# Nanobody designs against uroporphyrinogen-III C-methyltransferase

Target, bacterial uroporphyrinogen-III C-methyltransferase: MAEIRIKRVYETPTENDGFRVLVDRLWPRGISKEHAALADWWKDIAPSPELRKWFGHKAENFAEFTEKYRTELSTGSAAPAHMKTAAEHLAKGENVTLLYGAKDPKLNQAVVLRDWMNGMMDK

Starting nanobody, numbered sequentially along the chain: QVQLQESGGGLVQAGGSLRLSCAASGRTDSIGRMGWYRQAPGKEREFVATISSDGDAAYADSVKGRFTISRDNAKNTVYLQMNSLKPEDTAVYYCAALIFEYSPSYIFLRIYFYWGQGTQVTVSS

Computed backbone of the complex, before any changes:
Amino acid sequence: MAEIRIKRVYETPTENDGFRVLVDRLWPRGISKEHAALADWWKDIAPSPELRKWFGHKAENFAEFTEKYRTELSTGSAAPAHMKTAAEHLAKGENVTLLYGAKDPKLNQAVVLRDWMNGMMDK
Amino acid sequence: QVQLQESGGGLVQAGGSLRLSCAASGRTDSIGRMGWYRQAPGKEREFVATISSDGDAAYADSVKGRFTISRDNAKNTVYLQMNSLKPEDTAVYYCAALIFEYSPSYIFLRIYFYWGQGTQVTVSS
Repeated sequence: MAEIRIKRVYETPTENDGFRVLVDRLWPRGISKEHAALADWWKDIAPSPELRKWFGHKAENFAEFTEKYRTELSTGSAAPAHMKTAAEHLAKGENVTLLYGAKDPKLNQAVVLRDWMNGMMDK
Repeated sequence: QVQLQESGGGLVQAGGSLRLSCAASGRTDSIGRMGWYRQAPGKEREFVATISSDGDAAYADSVKGRFTISRDNAKNTVYLQMNSLKPEDTAVYYCAALIFEYSPSYIFLRIYFYWGQGTQVTVSS
């Protein structure tokens, strides 16, 4: 079945990526729009600038970052429309790939967002 | 909530045709995309075809050109016309519907993929 995946934006696009969407608030350094091959840019679903700055990609902050970001997703206004878009692609058999720029493949917002989005869907 | 009822399955010879129907009942005002998945013995459930309320259809590569999905919004019913059937099309076919749940205040709450009970399609060689 189609699924929500995460992938670093610098990795080569493949057809199995399906709907490719950037979930960073700021454009990642050193990549053109052509090479990123985005279907869309969901900058408003990314963590708030304040939360991103506080997190600082520090491992000791990730548990609290996860809690705070999930709260932003649940209480903010950006997620509903994006959730609908993701679900529509999944229902058409297309994967949804959340693209991120961060170097750490585990301690980043895309991991949290994927898990949150999966938790909002009852399959 | 929403109930999905499939019909039209059966046994057919290779090269033959079947038409599946799926009627939705209950709280149908929040139904978005509807469609069909299938599961053969020992395999994972796989996408076959879906259609939006606006008529946007999508198909798995394995069925393009042979299967046609259509939808009657007034009846909340989706149809799958299956032509040129092959033995590898043998599976239980499940109707699916994408449901967006909102609170009375129109606050988004959750997304559901609702499933029917399935209808068997068997294609003999």

All structures and changes in binding are computer predictions rather than measurements.

## CDR2 and the CDR3 backbone pairing

Entry for T50Q; relative to the starting design, predicted binding deteriorates sharply. Thr50 in the binder's CDR2 only grazes target Ala91 and Lys92, and with glutamine there the complex cannot be modelled reliably. The longer side chain may lack room against the target helix.

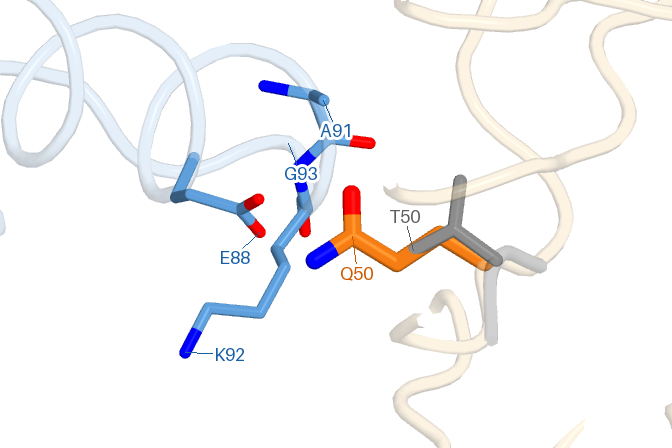
T50Q laid onto the earlier pose near target Ala91 and Lys92, with the old side chain gray, the new one orange and target residues blue. Dashes in these pictures mark polar contacts in a single prediction; some don't hold up in repeat predictions, and the text doesn't count them.

Computed I111A vs. the starting design; outcome strongly negative for binding. Ile111 in CDR3 rests against target Met83, Ala87 and Met121, while its backbone hydrogen-bonds to those of target Met120 and Asp122. The alanine design has no dependable placement, suggesting that this particular sequence relies on the hydrophobic contact.

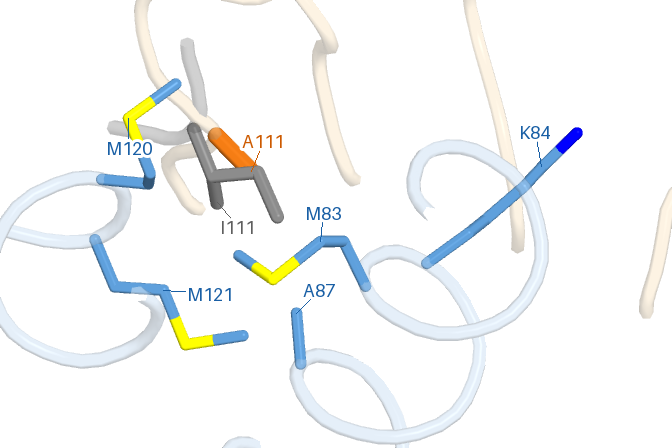
I111A beside target Met83, Ala87 and Met121.

## CDR1 and CDR2 along the target helix

Once G32S and A57I are introduced, the nanobody is predicted to bind much more tightly. In CDR1, Ser32 brushes target Glu88 where glycine had no stable contact, and CDR2 position 57 has no lasting contact before or after. Binder Thr50 now leans on target Lys92, and binder Asp56 forms a salt bridge with that lysine. Meanwhile, binder Arg33 and Phe108 lose their packing against target Ala91 and Met83, respectively.

The gain may come from a shift that brings opposite charges together, but neither mutation can be credited alone. Both carry forward in the current lead.

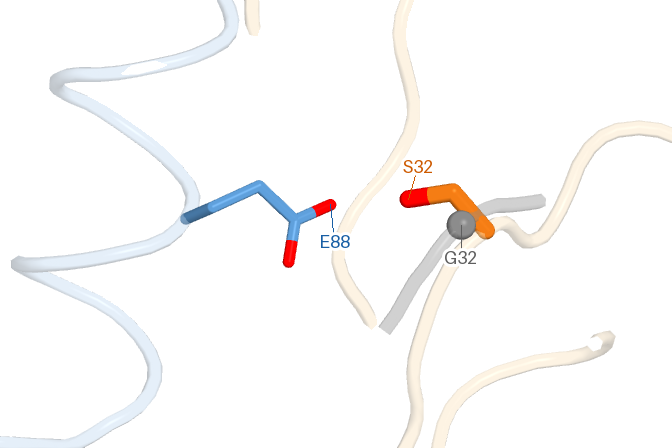
G32S beside target Glu88.

## CDR3 side chains facing the helices

Binder with F113Y: a far weaker predicted hit than the current lead. Binder Phe113 lies against target Ala91 and Lys123 and pairs its backbone with target Asp122. Tyrosine only skims these residues, and the backbone hydrogen bond from binder Arg45 to target Met1 also goes. The added hydroxyl probably fits poorly in this largely nonpolar spot.

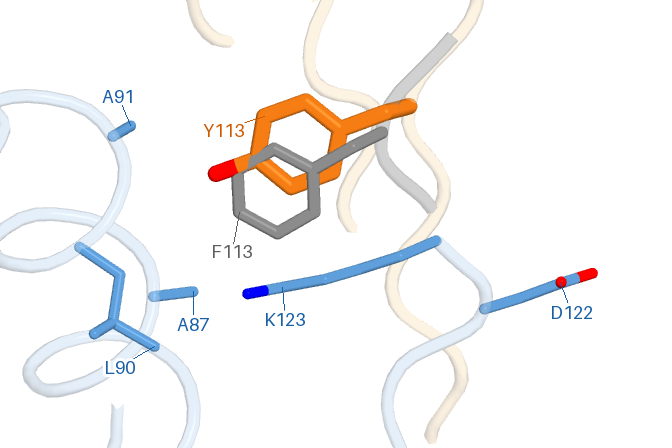
F113Y among target Ala87, Leu90, Ala91, Asp122 and Lys123.

For mutation F108S, the computed binding call is weakened relative to the current lead. Binder Phe108 makes only glancing contact with target Met120, and serine keeps none. Even a lightly engaged ring may usefully cover hydrophobic surface.

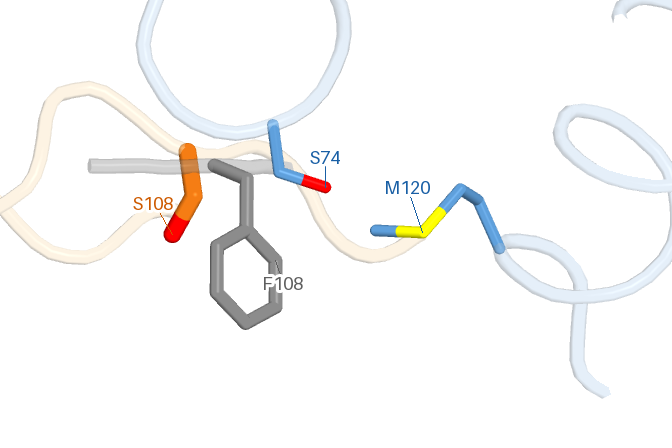
F108S with target Ser74 and Met120.

Entry for R110I with F113I; relative to the current lead, modelled binding deteriorates severely. In the lead, binder Arg110 touches target Met120 and forms a salt bridge with target Asp122, which also pairs with the backbone of binder Phe113. The new design yields no trustworthy complex. Losing the charge, the flat ring or both could be responsible.

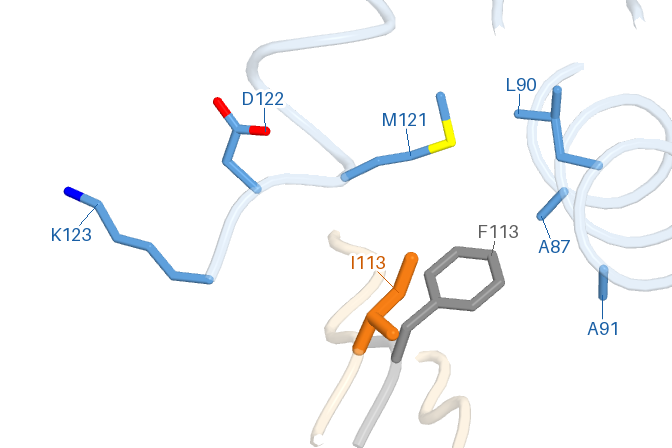
F113I near target Ala91, Asp122 and Lys123.

Computed L98V vs. the current lead; outcome strongly negative for binding. Binder Leu98 sits against target Ala87 and Glu88, whereas valine makes only faint contact with target Ala91. Both side chains are hydrophobic, so the likely problem is valine's shorter reach.

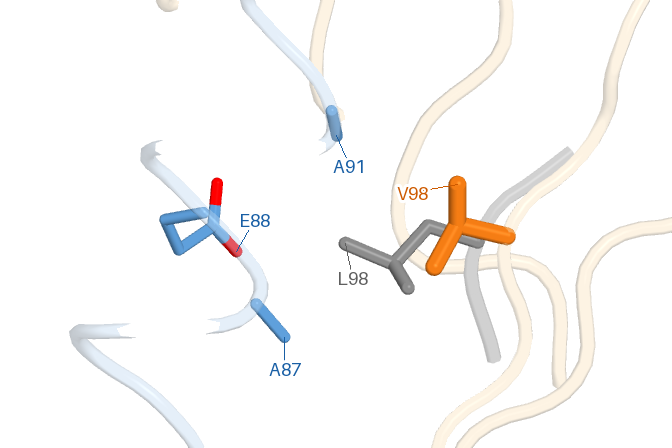
L98V facing target Ala87, Glu88 and Ala91.

## The middle of CDR3 and the target's C-terminal segment

Once Y102L and I107V are introduced, the nanobody is expected to be a weaker binder. Binder Tyr102 lightly touches target Lys84, and binder Ile107 grazes target Ser74 and Thr75. Neither smaller replacement holds a contact. These peripheral touches may matter, though their shares cannot be separated.

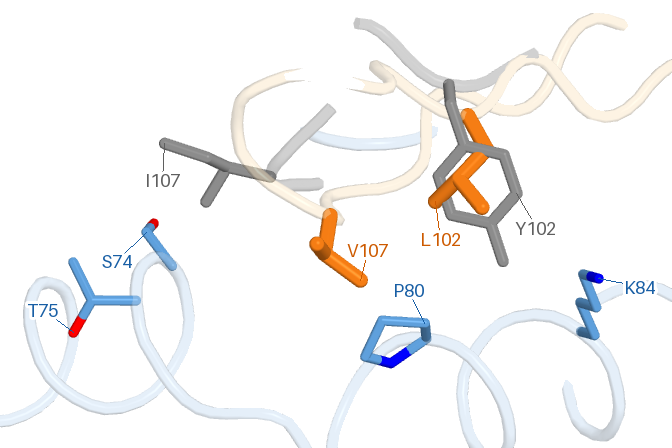
I107V and Y102L with target Ser74, Thr75, Pro80 and Lys84.

Binder with Y106G and I111A: a stronger predicted hit than the current lead. Binder position 106 has no persistent target contact either way. Ala111 gives up isoleucine's packing but keeps the backbone hydrogen bonds to target Met120 and Asp122. Binder Phe108 regains target Met83, and binder Arg33 and Leu98 settle against target Ala91.

I111A alone is very costly in the starting design, so its effect depends on the surrounding sequence. A flexible Gly106 might let the loop settle around the smaller residue, but the mutations at 32 and 57 could also contribute. This design becomes the current lead.

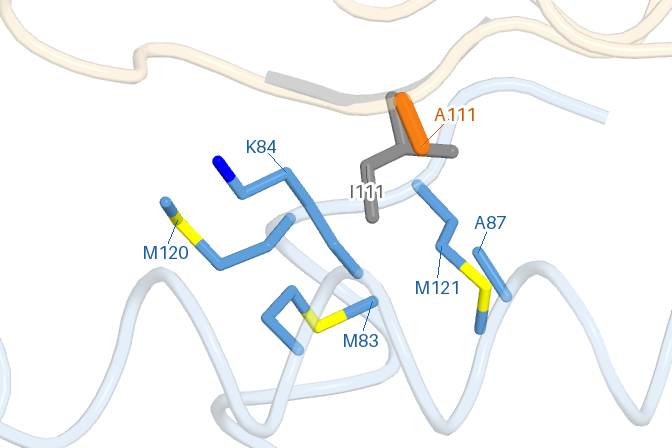
I111A with target Met83, Ala87, Met120 and Met121.

For mutation Y112F, the computed binding call is essentially unchanged relative to the current lead. Either ring rests against target Asp122, so the hydroxyl appears dispensable. The lead keeps Tyr112.

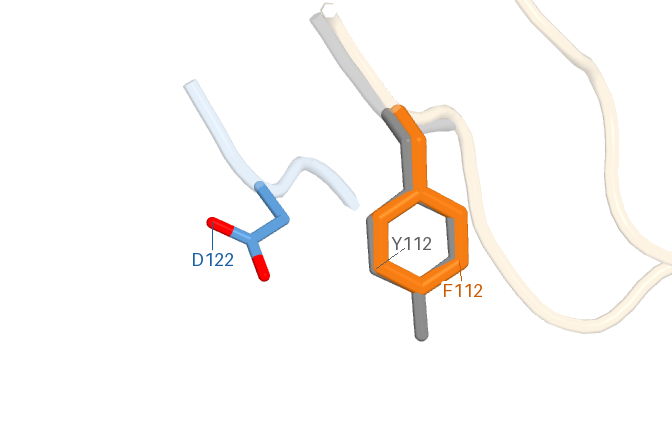
Y112F beside target Asp122.

Entry for Y112R; relative to the current lead, predicted binding improves. Arginine still lies along target Asp122 and adds a salt bridge to it, which neither neutral ring can offer. Binder Phe113 gains contact with target Met121, although binder Arg110 loses contacts with target Gly119 and Met120. The new charge pair plausibly outweighs the losses, and Arg112 joins the current lead.

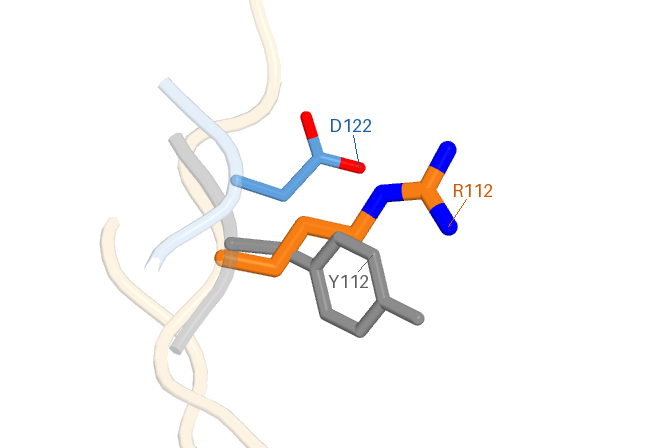
Y112R beside target Asp122.

Computed Y102G with A111I vs. the current lead; outcome strongly negative for binding. Glycine removes binder Tyr102's hydrogen bond and packing with target Lys84. Binder Ile111 again reaches target Met83, Ala87 and Met121, but binder Phe108 loses target Pro80, Met83 and Lys84, with its neighbour Leu109 partly taking over. The missing tyrosine, competition between isoleucine and the Phe108 ring, or both may explain the drop.

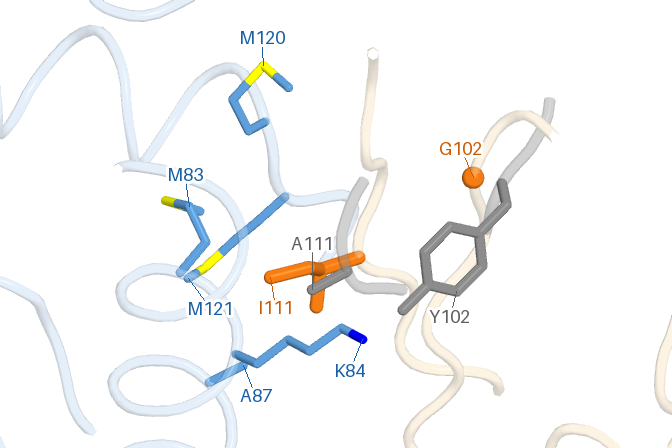
A111I and Y102G with target Met83, Lys84, Ala87 and Met121.

## Around target Glu88 and Asp122

Once R33W is introduced, the nanobody becomes a far weaker binder in the predictions. Arg33 in CDR1 forms a salt bridge with target Glu88 and lies against target Lys92 despite their like charges. Tryptophan contacts target Ala91 instead, and binder Ser32 loses its hydrogen bond to Glu88. Pairing with that acid seems to matter more than relieving the repulsion.

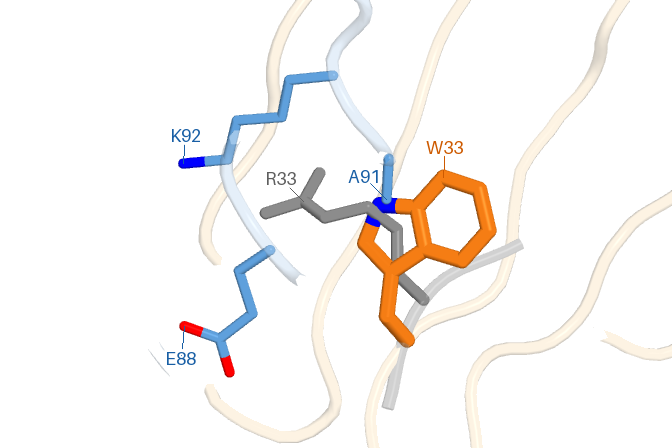
R33W near target Glu88, Ala91 and Lys92.

Binder with A111T and R112Q: a much weaker predicted hit than the current lead. Threonine keeps the backbone pairing and adds contact with target Ala87 and Met121. Glutamine still touches target Asp122 but cannot form the salt bridge. The lost charge is a plausible cause, as is a polar, branched residue in a hydrophobic spot.

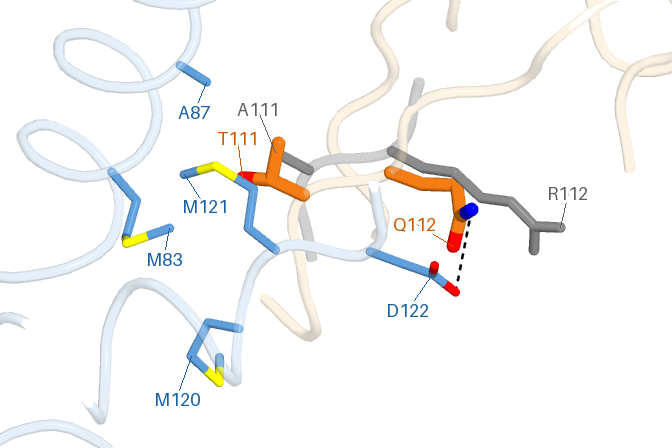
A111T and R112Q with target Ala87, Met121 and Asp122.

For mutations A111I and R112K, the computed binding call is weakened relative to the current lead. Lysine preserves the salt bridge to target Asp122, and isoleucine meets target Met83, Ala87 and Met121. However, binder Phe100 loses target Ala87 and Glu88, and binder Phe113 loses target Met121. Bulk at 111 may displace neighbouring rings in this version of the loop, though lysine could share the blame.

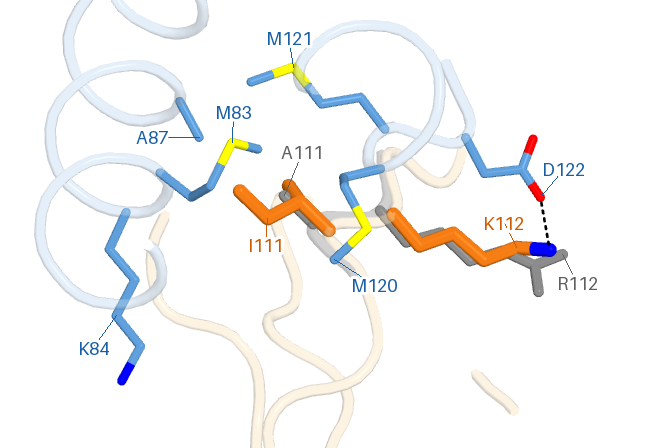
A111I and R112K with target Met83, Ala87, Met121 and Asp122.

Entry for S32R with A111G; relative to the current lead, predicted binding stays about the same. Binder Arg32 turns serine's hydrogen bond with target Glu88 into a salt bridge, and Gly111 retains the backbone pairing. Binder Tyr37 loses its hydrogen bond to the backbone of target Ala91, and binder Leu98 loses its packing against target Ala87 and Glu88. Gains and losses may cancel, and neither mutation is kept.

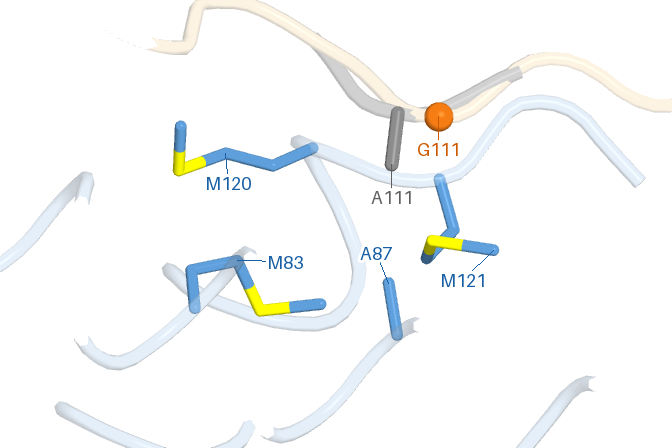
A111G near target Met83, Ala87, Met120 and Met121.

Computed R33K with A111Y vs. the current lead; outcome strongly negative for binding. No reliable complex emerges, so the new contacts are unknown. Lysine may not reproduce arginine's geometry at target Glu88, and tyrosine may be too large to allow backbone pairing with target Met120 and Asp122.

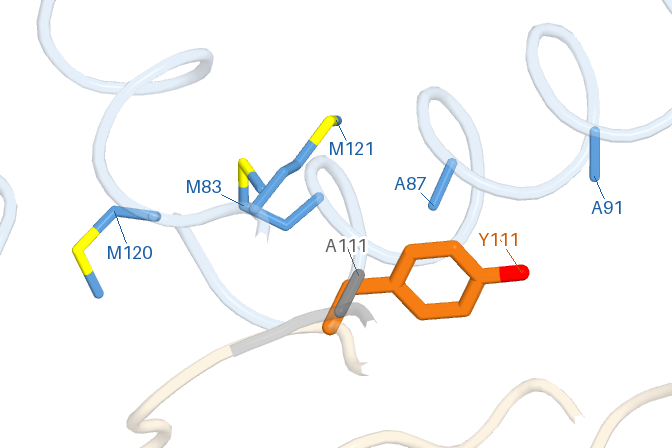
A111Y among target Met83, Ala87, Ala91, Met120 and Met121.

## The whole interface

The best design carries G32S, A57I, Y106G, I111A and Y112R. It is predicted to bind far better than the start, with a confidently modelled interface.

Final sequence: QVQLQESGGGLVQAGGSLRLSCAASGRTDSISRMGWYRQAPGKEREFVATISSDGDIAYADSVKGRFTISRDNAKNTVYLQMNSLKPEDTAVYYCAALIFEYSPSGIFLRARFYWGQGTQVTVSS

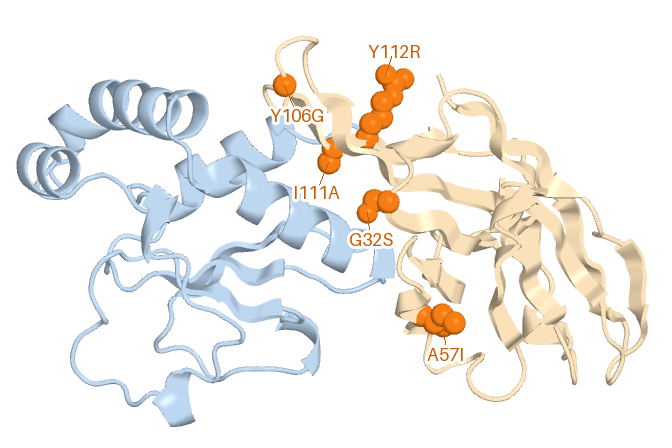
The final complex, with the target pale blue, the binder pale orange and side chains that differ from the start as orange spheres.

The predictions favor complementary partners for the target's charges. Binder Arg33 and Ser32 meet target Glu88, binder Asp56 meets target Lys92, and binder Arg112 meets target Asp122. Single mutations support both arginines.

They also favor hydrophobic cover on the target helices, with leucine's reach at binder position 98 and phenylalanine at 108 and 113. Binder Phe100 and Tyr102 extend that cover around target Lys84, while framework Tyr37 and Phe47 meet the end of the same helix. Binder positions 111 and 113 pair their backbones with the target's C-terminal segment. A small residue suits 111 in the final loop, although isoleucine does far better than alanine in the starting sequence.

The changes to avoid in the binder are glutamine at 50, tryptophan at 33, tyrosine at 113, and shorter side chains at 98 or 108. Designs that replace Tyr102 or enlarge Ala111 also fare worse, though always alongside a second mutation. An added local contact is no guarantee of better predicted binding when neighbouring contacts are lost.